# Side-chain edits in a minibinder against a pyocin S6 family immunity protein

Target, a pyocin S6 family toxin immunity protein from Pseudomonas helleri: MGDANRELWRGSISVLPLNKSEVTMRLRLTGFFPESTGDDRVKFKFFIDDSLQNSALAIMRWTHLEEALCGEQALTPDQAALFAKLLDEPQIIDLTLFIGCVS

Starting minibinder, 92 residues: NNELVQKLLDKISKKLEDIIKELRSSYKEKLSPEEAYKKIISPLAEDFGESRKFMELAAEIAKNFKKKNPKSMEEAIKVIADTVKKFVEKNQ

Computed backbone of the complex, before any changes:
Amino acid sequence: MGDANRELWRGSISVLPLNKSEVTMRLRLTGFFPESTGDDRVKFKFFIDDSLQNSALAIMRWTHLEEALCGEQALTPDQAALFAKLLDEPQIIDLTLFIGCVS
Amino acid sequence: NNELVQKLLDKISKKLEDIIKELRSSYKEKLSPEEAYKKIISPLAEDFGESRKFMELAAEIAKNFKKKNPKSMEEAIKVIADTVKKFVEKNQ
């Protein structure tokens, strides 16, 4: 029994998708220093993965991802605090935060 | 300070005009309001998405789009363009 058999790769068993759904949308959080600092550049960027998506939607009081409309929404201080805990990123509470979606 | 903001808003306004011209030329009235919104906002966000001022504008656009609930591509364009125009005027 030689090692040559270890060169065989099991191919993907996935079936080609037949639906015409658009690219999957994802939530993204961005953070900026307060306007008083004069610094306009992004300081924090976090893409919300699937495991966190339902919690993020709940914080925003959204039922479906489509409610984001691939636009931007500023977080309230309470939402910022909840996201800081959700992401284990306590320092983002000091940033001006926006949530949007990307596709 | 204010000068940098004005230059940024001028660049956003010019790009928006170019996007709208392209959209009208390519699709005429074939896009839904939501498709038009995405085709306008996505390229703006690509160029300006790391700017706090743009994110403020984008949030205002999204708010007004939801509030006005435009029913056509041209109405969606109008909501977006009017929001940008007022935002630029507010920051002068």

The binder met the target through its second and third helices and the loop between them. The site included the target's strand residues Phe32, Glu72 and Phe98, an acidic stretch around Glu35 and Asp40, and a loop from Leu69 to Gly71. All structures and binding outcomes here were computed, not measured. Each step edited the parent sequence, meaning the best design up to that point.

## Step 1: M55I

Binder Met55, in helix 3, lay against target Phe32, Glu72 and Phe98. Weaker binding was computed for M55I. Isoleucine kept those neighbors and added target Thr30, but binder residues 51 to 53 lost hydrogen bonds to target Asp40. The β-branched side chain may have fitted less well than flexible methionine, shifting the nearby loop.

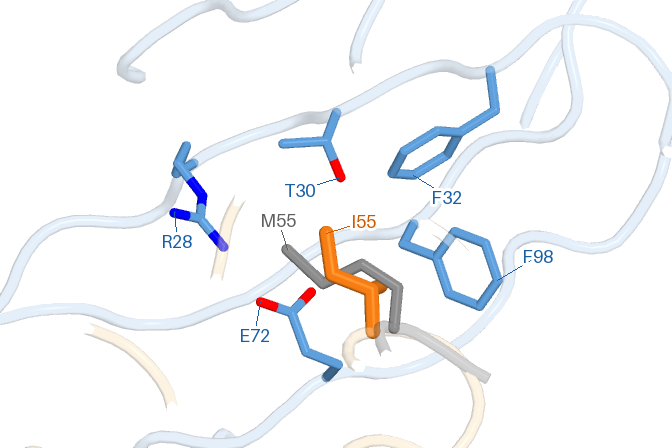
M55I near target Thr30, Phe32, Glu72 and Phe98, with the old side chain gray, the new one orange and target residues blue. Dashes in these pictures mark polar contacts in a single prediction; a bond that most other predictions lack is treated as absent in the text.

## Step 2: K38I and M55Q

Binder Lys38, in helix 2, touched target Cys70, while Met55 covered the Phe32 and Phe98 patch. The predicted verdict on this pair was strongly detrimental. Ile38 had no lasting target contact. Gln55 retained methionine's neighbors and hydrogen-bonded to target Thr30. Placing a polar amide against aromatic rings was plausibly costly, although the loss at position 38 may also have contributed.

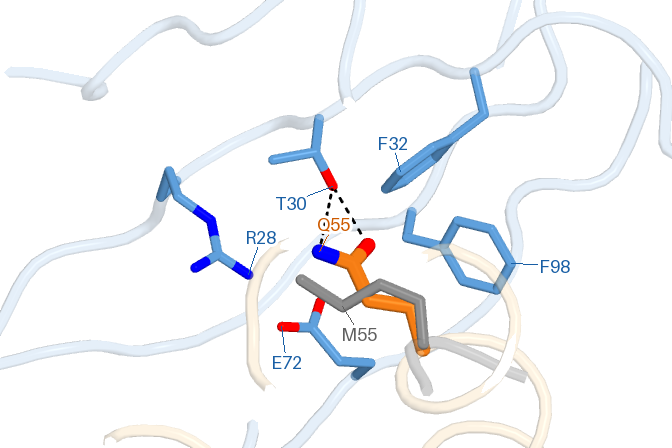
M55Q beside target Thr30, Phe32, Glu72 and Phe98.

## Step 3: A58R

Binder Ala58, in helix 3, rested against target Glu72. With A58R, the binder was expected to bind less strongly. Arginine formed a salt bridge with Glu72 but also approached target Arg28. Repulsion from that residue, or the added bulk, probably outweighed the new ion pair.

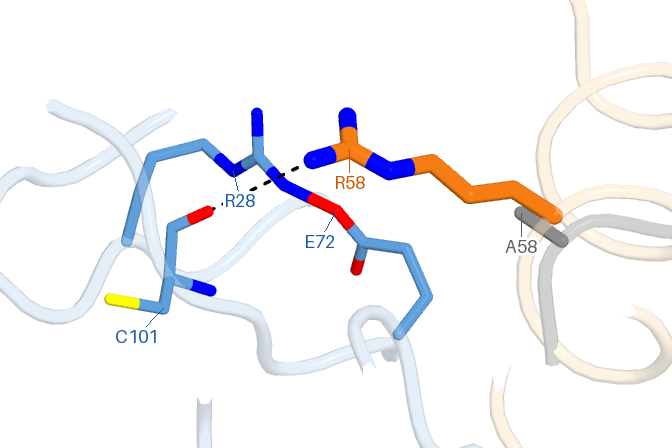
A58R with target Arg28 and Glu72.

## Step 4: S51Y and K66R

Binder Ser51, in the loop, hydrogen-bonded to target Asp40, and Lys66, in helix 3, touched target Leu69. Together, the edits appeared roughly neutral for predicted binding. Tyr51 lay along target Asp40 and Arg41 and hydrogen-bonded to the latter, while Arg66 moved to Cys70. The pair seemed to exchange one set of contacts for another of similar value.

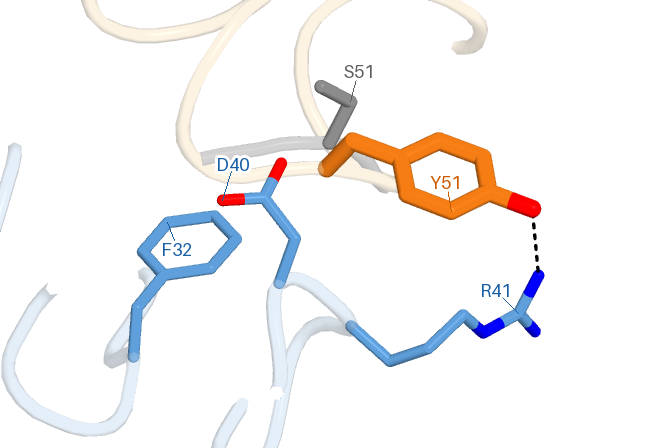
S51Y near target Phe32, Asp40 and Arg41.

## Step 5: E50G and A59V

Binder Glu50, at the end of helix 2, touched target Val42, made a backbone hydrogen bond with it and formed a salt bridge with target Lys45. Ala59, in helix 3, contacted target Phe98. The model suggested that this variant might well bind as tightly as the parent sequence. Gly50 kept only the backbone bond, whereas Val59 extended to target Glu72 and Gln73. Either both effects were small or they canceled.

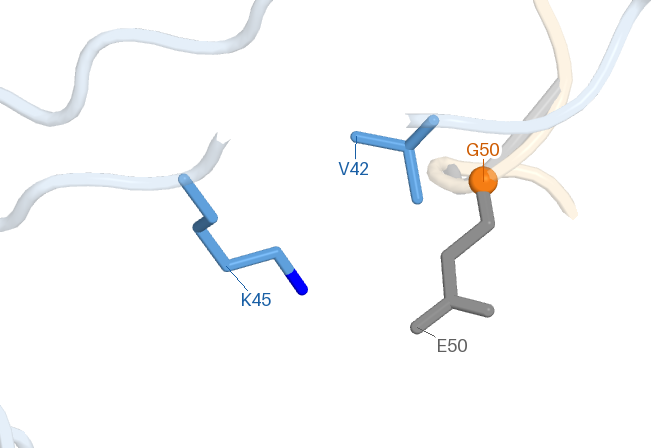
E50G with target Val42 and Lys45.

## Step 6: S51N and A59V

Binder Ser51 was hydrogen-bonded to target Asp40, and Ala59 touched target Phe98. Against the parent sequence, predicted binding was stronger, and both edits were carried forward. Val59 again reached target Glu72 and Gln73 as well as Phe98, plausibly filling space that alanine left open. Asn51 only grazed target Phe32 and Asp40, and binder Arg52 and Lys53 lost backbone hydrogen bonds to Asp40. This step could not divide the credit between the edits.

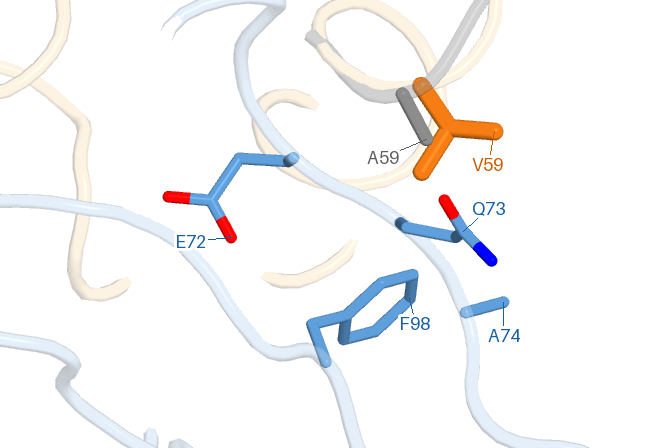
A59V among target Glu72, Gln73, Ala74 and Phe98.

## Step 7: R52Q

Binder Arg52, at the start of helix 3, contacted target Phe32, Glu35 and Asp40. It hydrogen-bonded to the Phe33 backbone and held Asp40 through both a backbone bond and a salt bridge. Far weaker binding was computed for R52Q. The complex could no longer be placed reliably, so no new contacts could be assigned. Shorter, uncharged glutamine presumably could not anchor the binder in this acidic region.

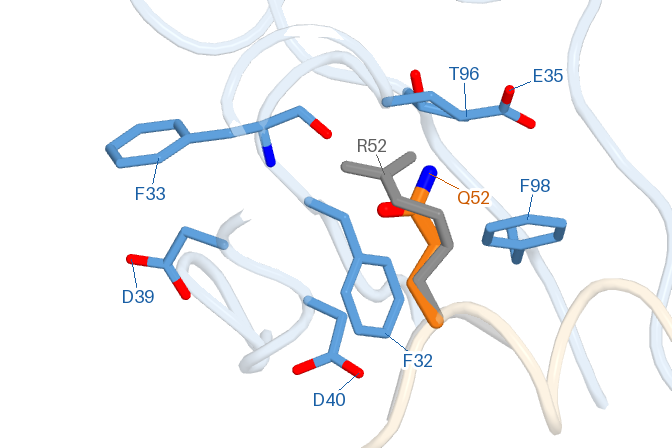
R52Q near target Phe32, Phe33, Glu35 and Asp40.

## Step 8: E34F

Binder Glu34, in helix 2, made only marginal contact with target Leu69. The edit was judged inconsequential for predicted binding. Phenylalanine settled against Leu69, but binder Val59 lost touch with target Gln73. A hydrophobic contact at the edge of the site apparently added little.

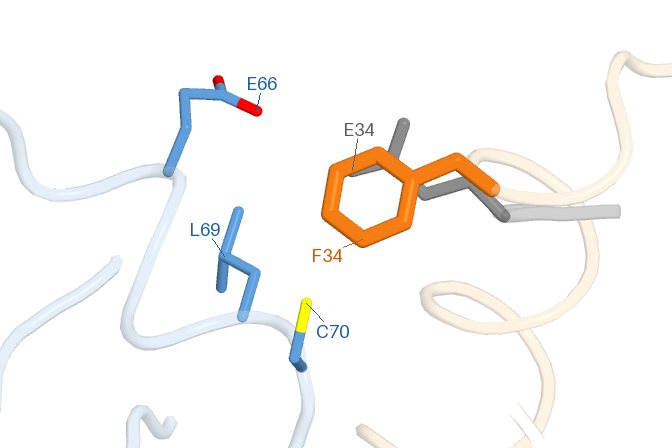
E34F beside target Leu69 and Cys70.

## Step 9: E50K

Binder Glu50 still had its contacts with target Val42 and its salt bridge to Lys45. With E50K, the binder was expected to bind about as strongly as before. Lysine preserved only the backbone hydrogen bond to Val42. Tolerance of a charge reversal suggested that the salt bridge contributed little, as is common for exposed ion pairs.

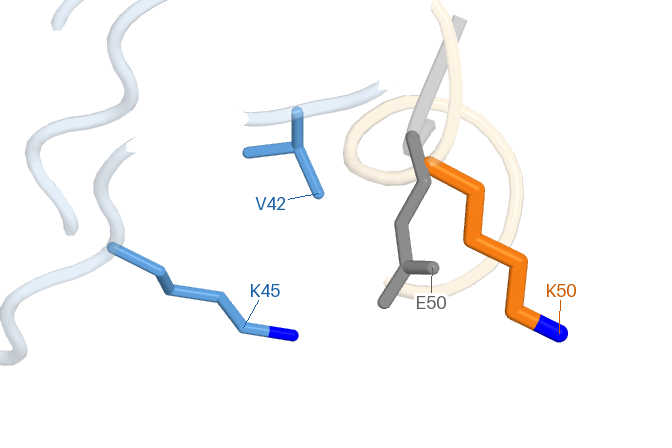
E50K with target Val42 and Lys45.

## Step 10: A62T

Binder Ala62, in helix 3, sat against target Gly71. On its own, A62T appeared to favor binding in the model, and it entered the parent sequence. Threonine kept the Gly71 contact and added a hydrogen bond to the target Glu72 backbone. A small hydroxyl-bearing side chain probably suited this spot because it could reach the backbone without crowding the loop.

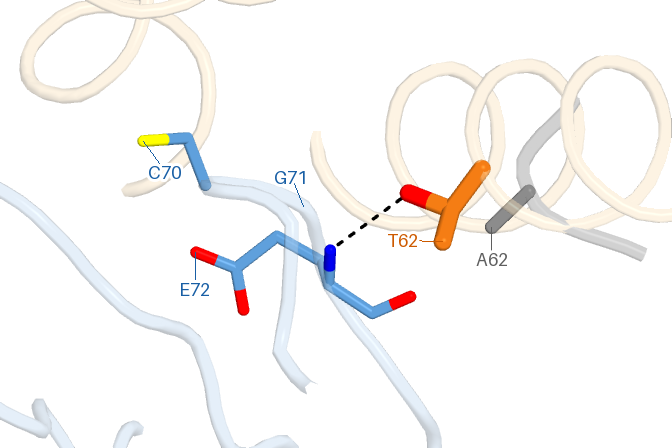
A62T next to target Cys70, Gly71 and Glu72.

## Step 11: R52K and E56F

Binder Arg52 engaged target Phe32, Phe33, Glu35 and Asp40, while Glu56, in helix 3, sat near the like charge of Glu35. The prediction was that this variant might well match the parent sequence, which was retained. Lys52 kept arginine's contacts except for Glu35, and Phe56 leaned on target Phe98. Set beside R52Q, this suggested that a long, positive side chain mattered at position 52, although Phe56 could have masked a cost of lysine.

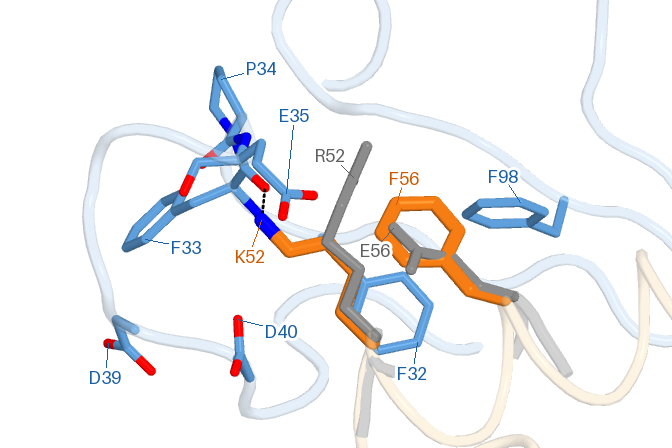
R52K and E56F with target Phe32, Phe33, Glu35, Asp40 and Phe98.

## Step 12: N51S

Binder Asn51 now lay against target Asp40. Compared with the parent sequence, the return to serine was predicted to bind more weakly. Ser51 regained its hydrogen bond to Asp40, but binder Ala45 lost its contacts with target Arg28 and Val102, and Met55 lost target Thr30. This isolated a benefit of asparagine, perhaps from a loop shape that seated the flanking helices better.

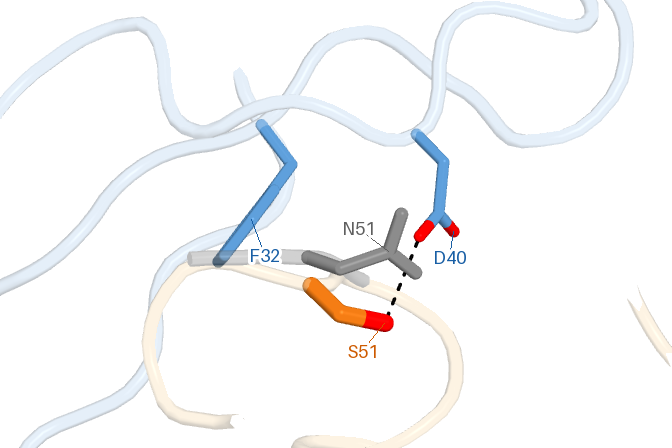
N51S near target Phe32 and Asp40.

## Step 13: S42Q

Binder Ser42, in helix 2, brushed target Cys70 and Ser103. Essentially unaltered binding was computed for S42Q. Glutamine came lightly into contact with target Val23, Met25 and Ser103, and binder Glu50 regained its salt bridge to target Lys45. The longer side chain seemed to find no firm partner.

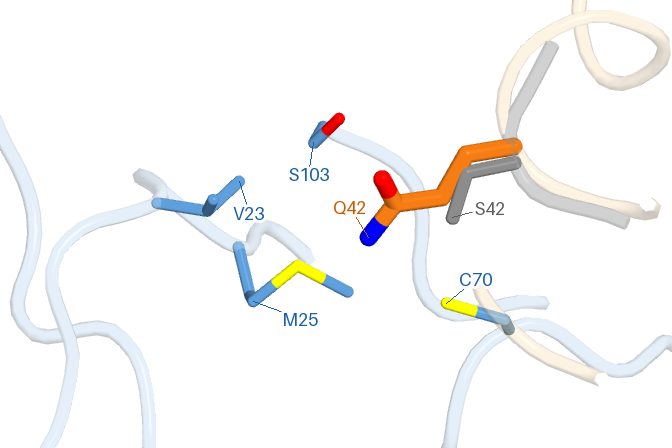
S42Q among target Val23, Met25, Cys70 and Ser103.

## Step 14: E50G and N51S

Binder Glu50 made its backbone hydrogen bond with target Val42, and Asn51 touched target Asp40. The computed verdict on the pair was detrimental. Gly50 kept the backbone bond, and residues 51 to 53 hydrogen-bonded to Asp40. However, binder Ala45 again lost target Arg28 and Val102, and Tyr37 lost target Leu69. The resemblance to step 12 pointed to serine as the likely cause, with no rescue from glycine.

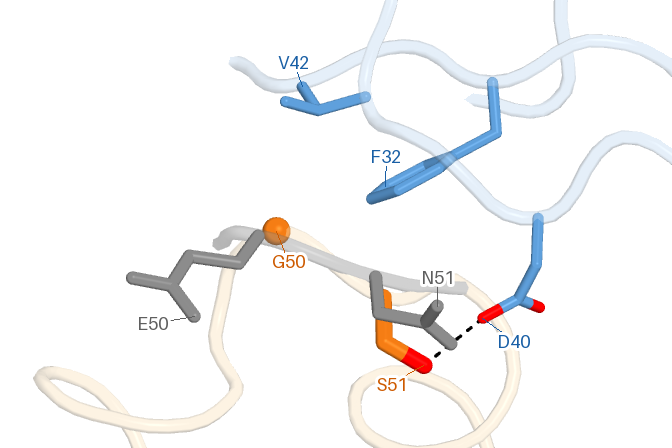
E50G and N51S with target Phe32, Asp40 and Val42.

## Step 15: I41M and F54Y

Binder Ile41, in helix 2, just reached target Cys70, and Phe54, in helix 3, had no persistent target contact. With both edits, the binder was expected to bind more strongly, and both were kept. Met41 skimmed target Cys70 and Gly71, and Tyr54 still made no lasting contact. Elsewhere, binder Ser42 and Lys66 gained hydrogen bonds to target Ser103 and Gln73, respectively, and the Glu50 salt bridge returned. The edited residues' own contacts did not explain the gain, which may have reflected a repacking of the helices.

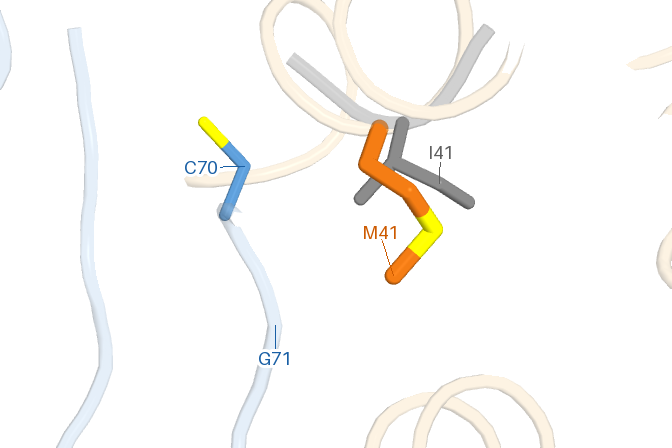
I41M beside target Cys70 and Gly71.

## Step 16: E50K and M55W

Binder Glu50 engaged target Val42 and Lys45, and Met55 nestled among target Thr30, Phe32, Glu72 and Phe98. The model indicated that the pair strongly disfavored binding. It gave no dependable arrangement of the complex. Because E50K alone had been tolerated in an earlier parent sequence, tryptophan was the likelier cause, probably being too large for the space methionine occupied.

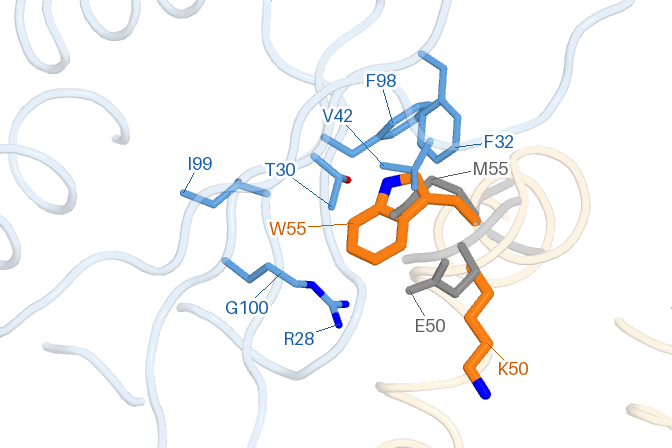
M55W and E50K near target Thr30, Phe32, Val42 and Phe98.

## The resulting design

The best design came from step 15 and carried I41M, S51N, F54Y, A59V and A62T. Its predicted binding was far better than that of the starting design, and its interface was modeled with confidence.

Final sequence: NNELVQKLLDKISKKLEDIIKELRSSYKEKLSPEEAYKKIMSPLAEDFGENRKYMELAVEITKNFKKKNPKSMEEAIKVIADTVKKFVEKNQ

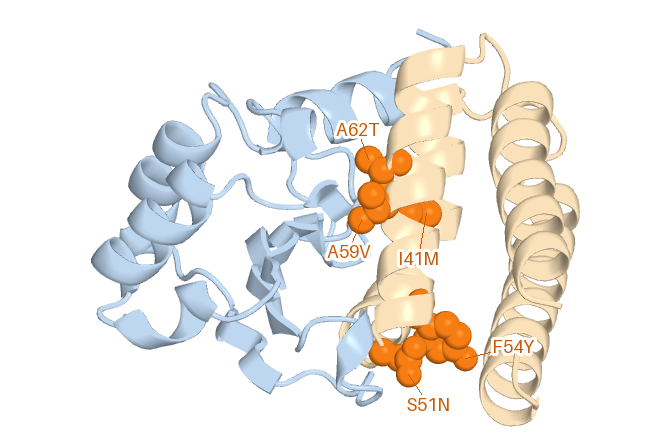
The whole final complex, with the target pale blue, the binder pale orange and side chains that differ from the start as orange spheres.

## What the predictions favor against this target

Binder positions 52 and 55 appeared to carry the interface. The predictions favored a long, positive side chain at 52, facing target Glu35 and Asp40, and flexible, hydrophobic methionine at 55, against target Phe32 and Phe98.

Along the rest of helix 3, they favored compact residues: alanine at 58 beside target Glu72, and threonine at 62 bonding to that residue's backbone. Valine at 59, against target Phe98, belonged to the best design but was never tested alone, nor were Met41 and Tyr54. Asparagine was preferred to serine at 51, despite serine's hydrogen bond. Binder Tyr37, Lys38 and Lys66 bordered the target's Leu69 to Gly71 loop, while positions 34, 42 and 50 tolerated the substitutions tried singly, with 50 apparently contributing mainly through its backbone.

The predictions argued against neutral glutamine at 52, arginine at 58 near target Arg28, and β-branched isoleucine at 55. Polar or bulky residues at 55 also looked unfavorable, though these were tested only alongside other edits.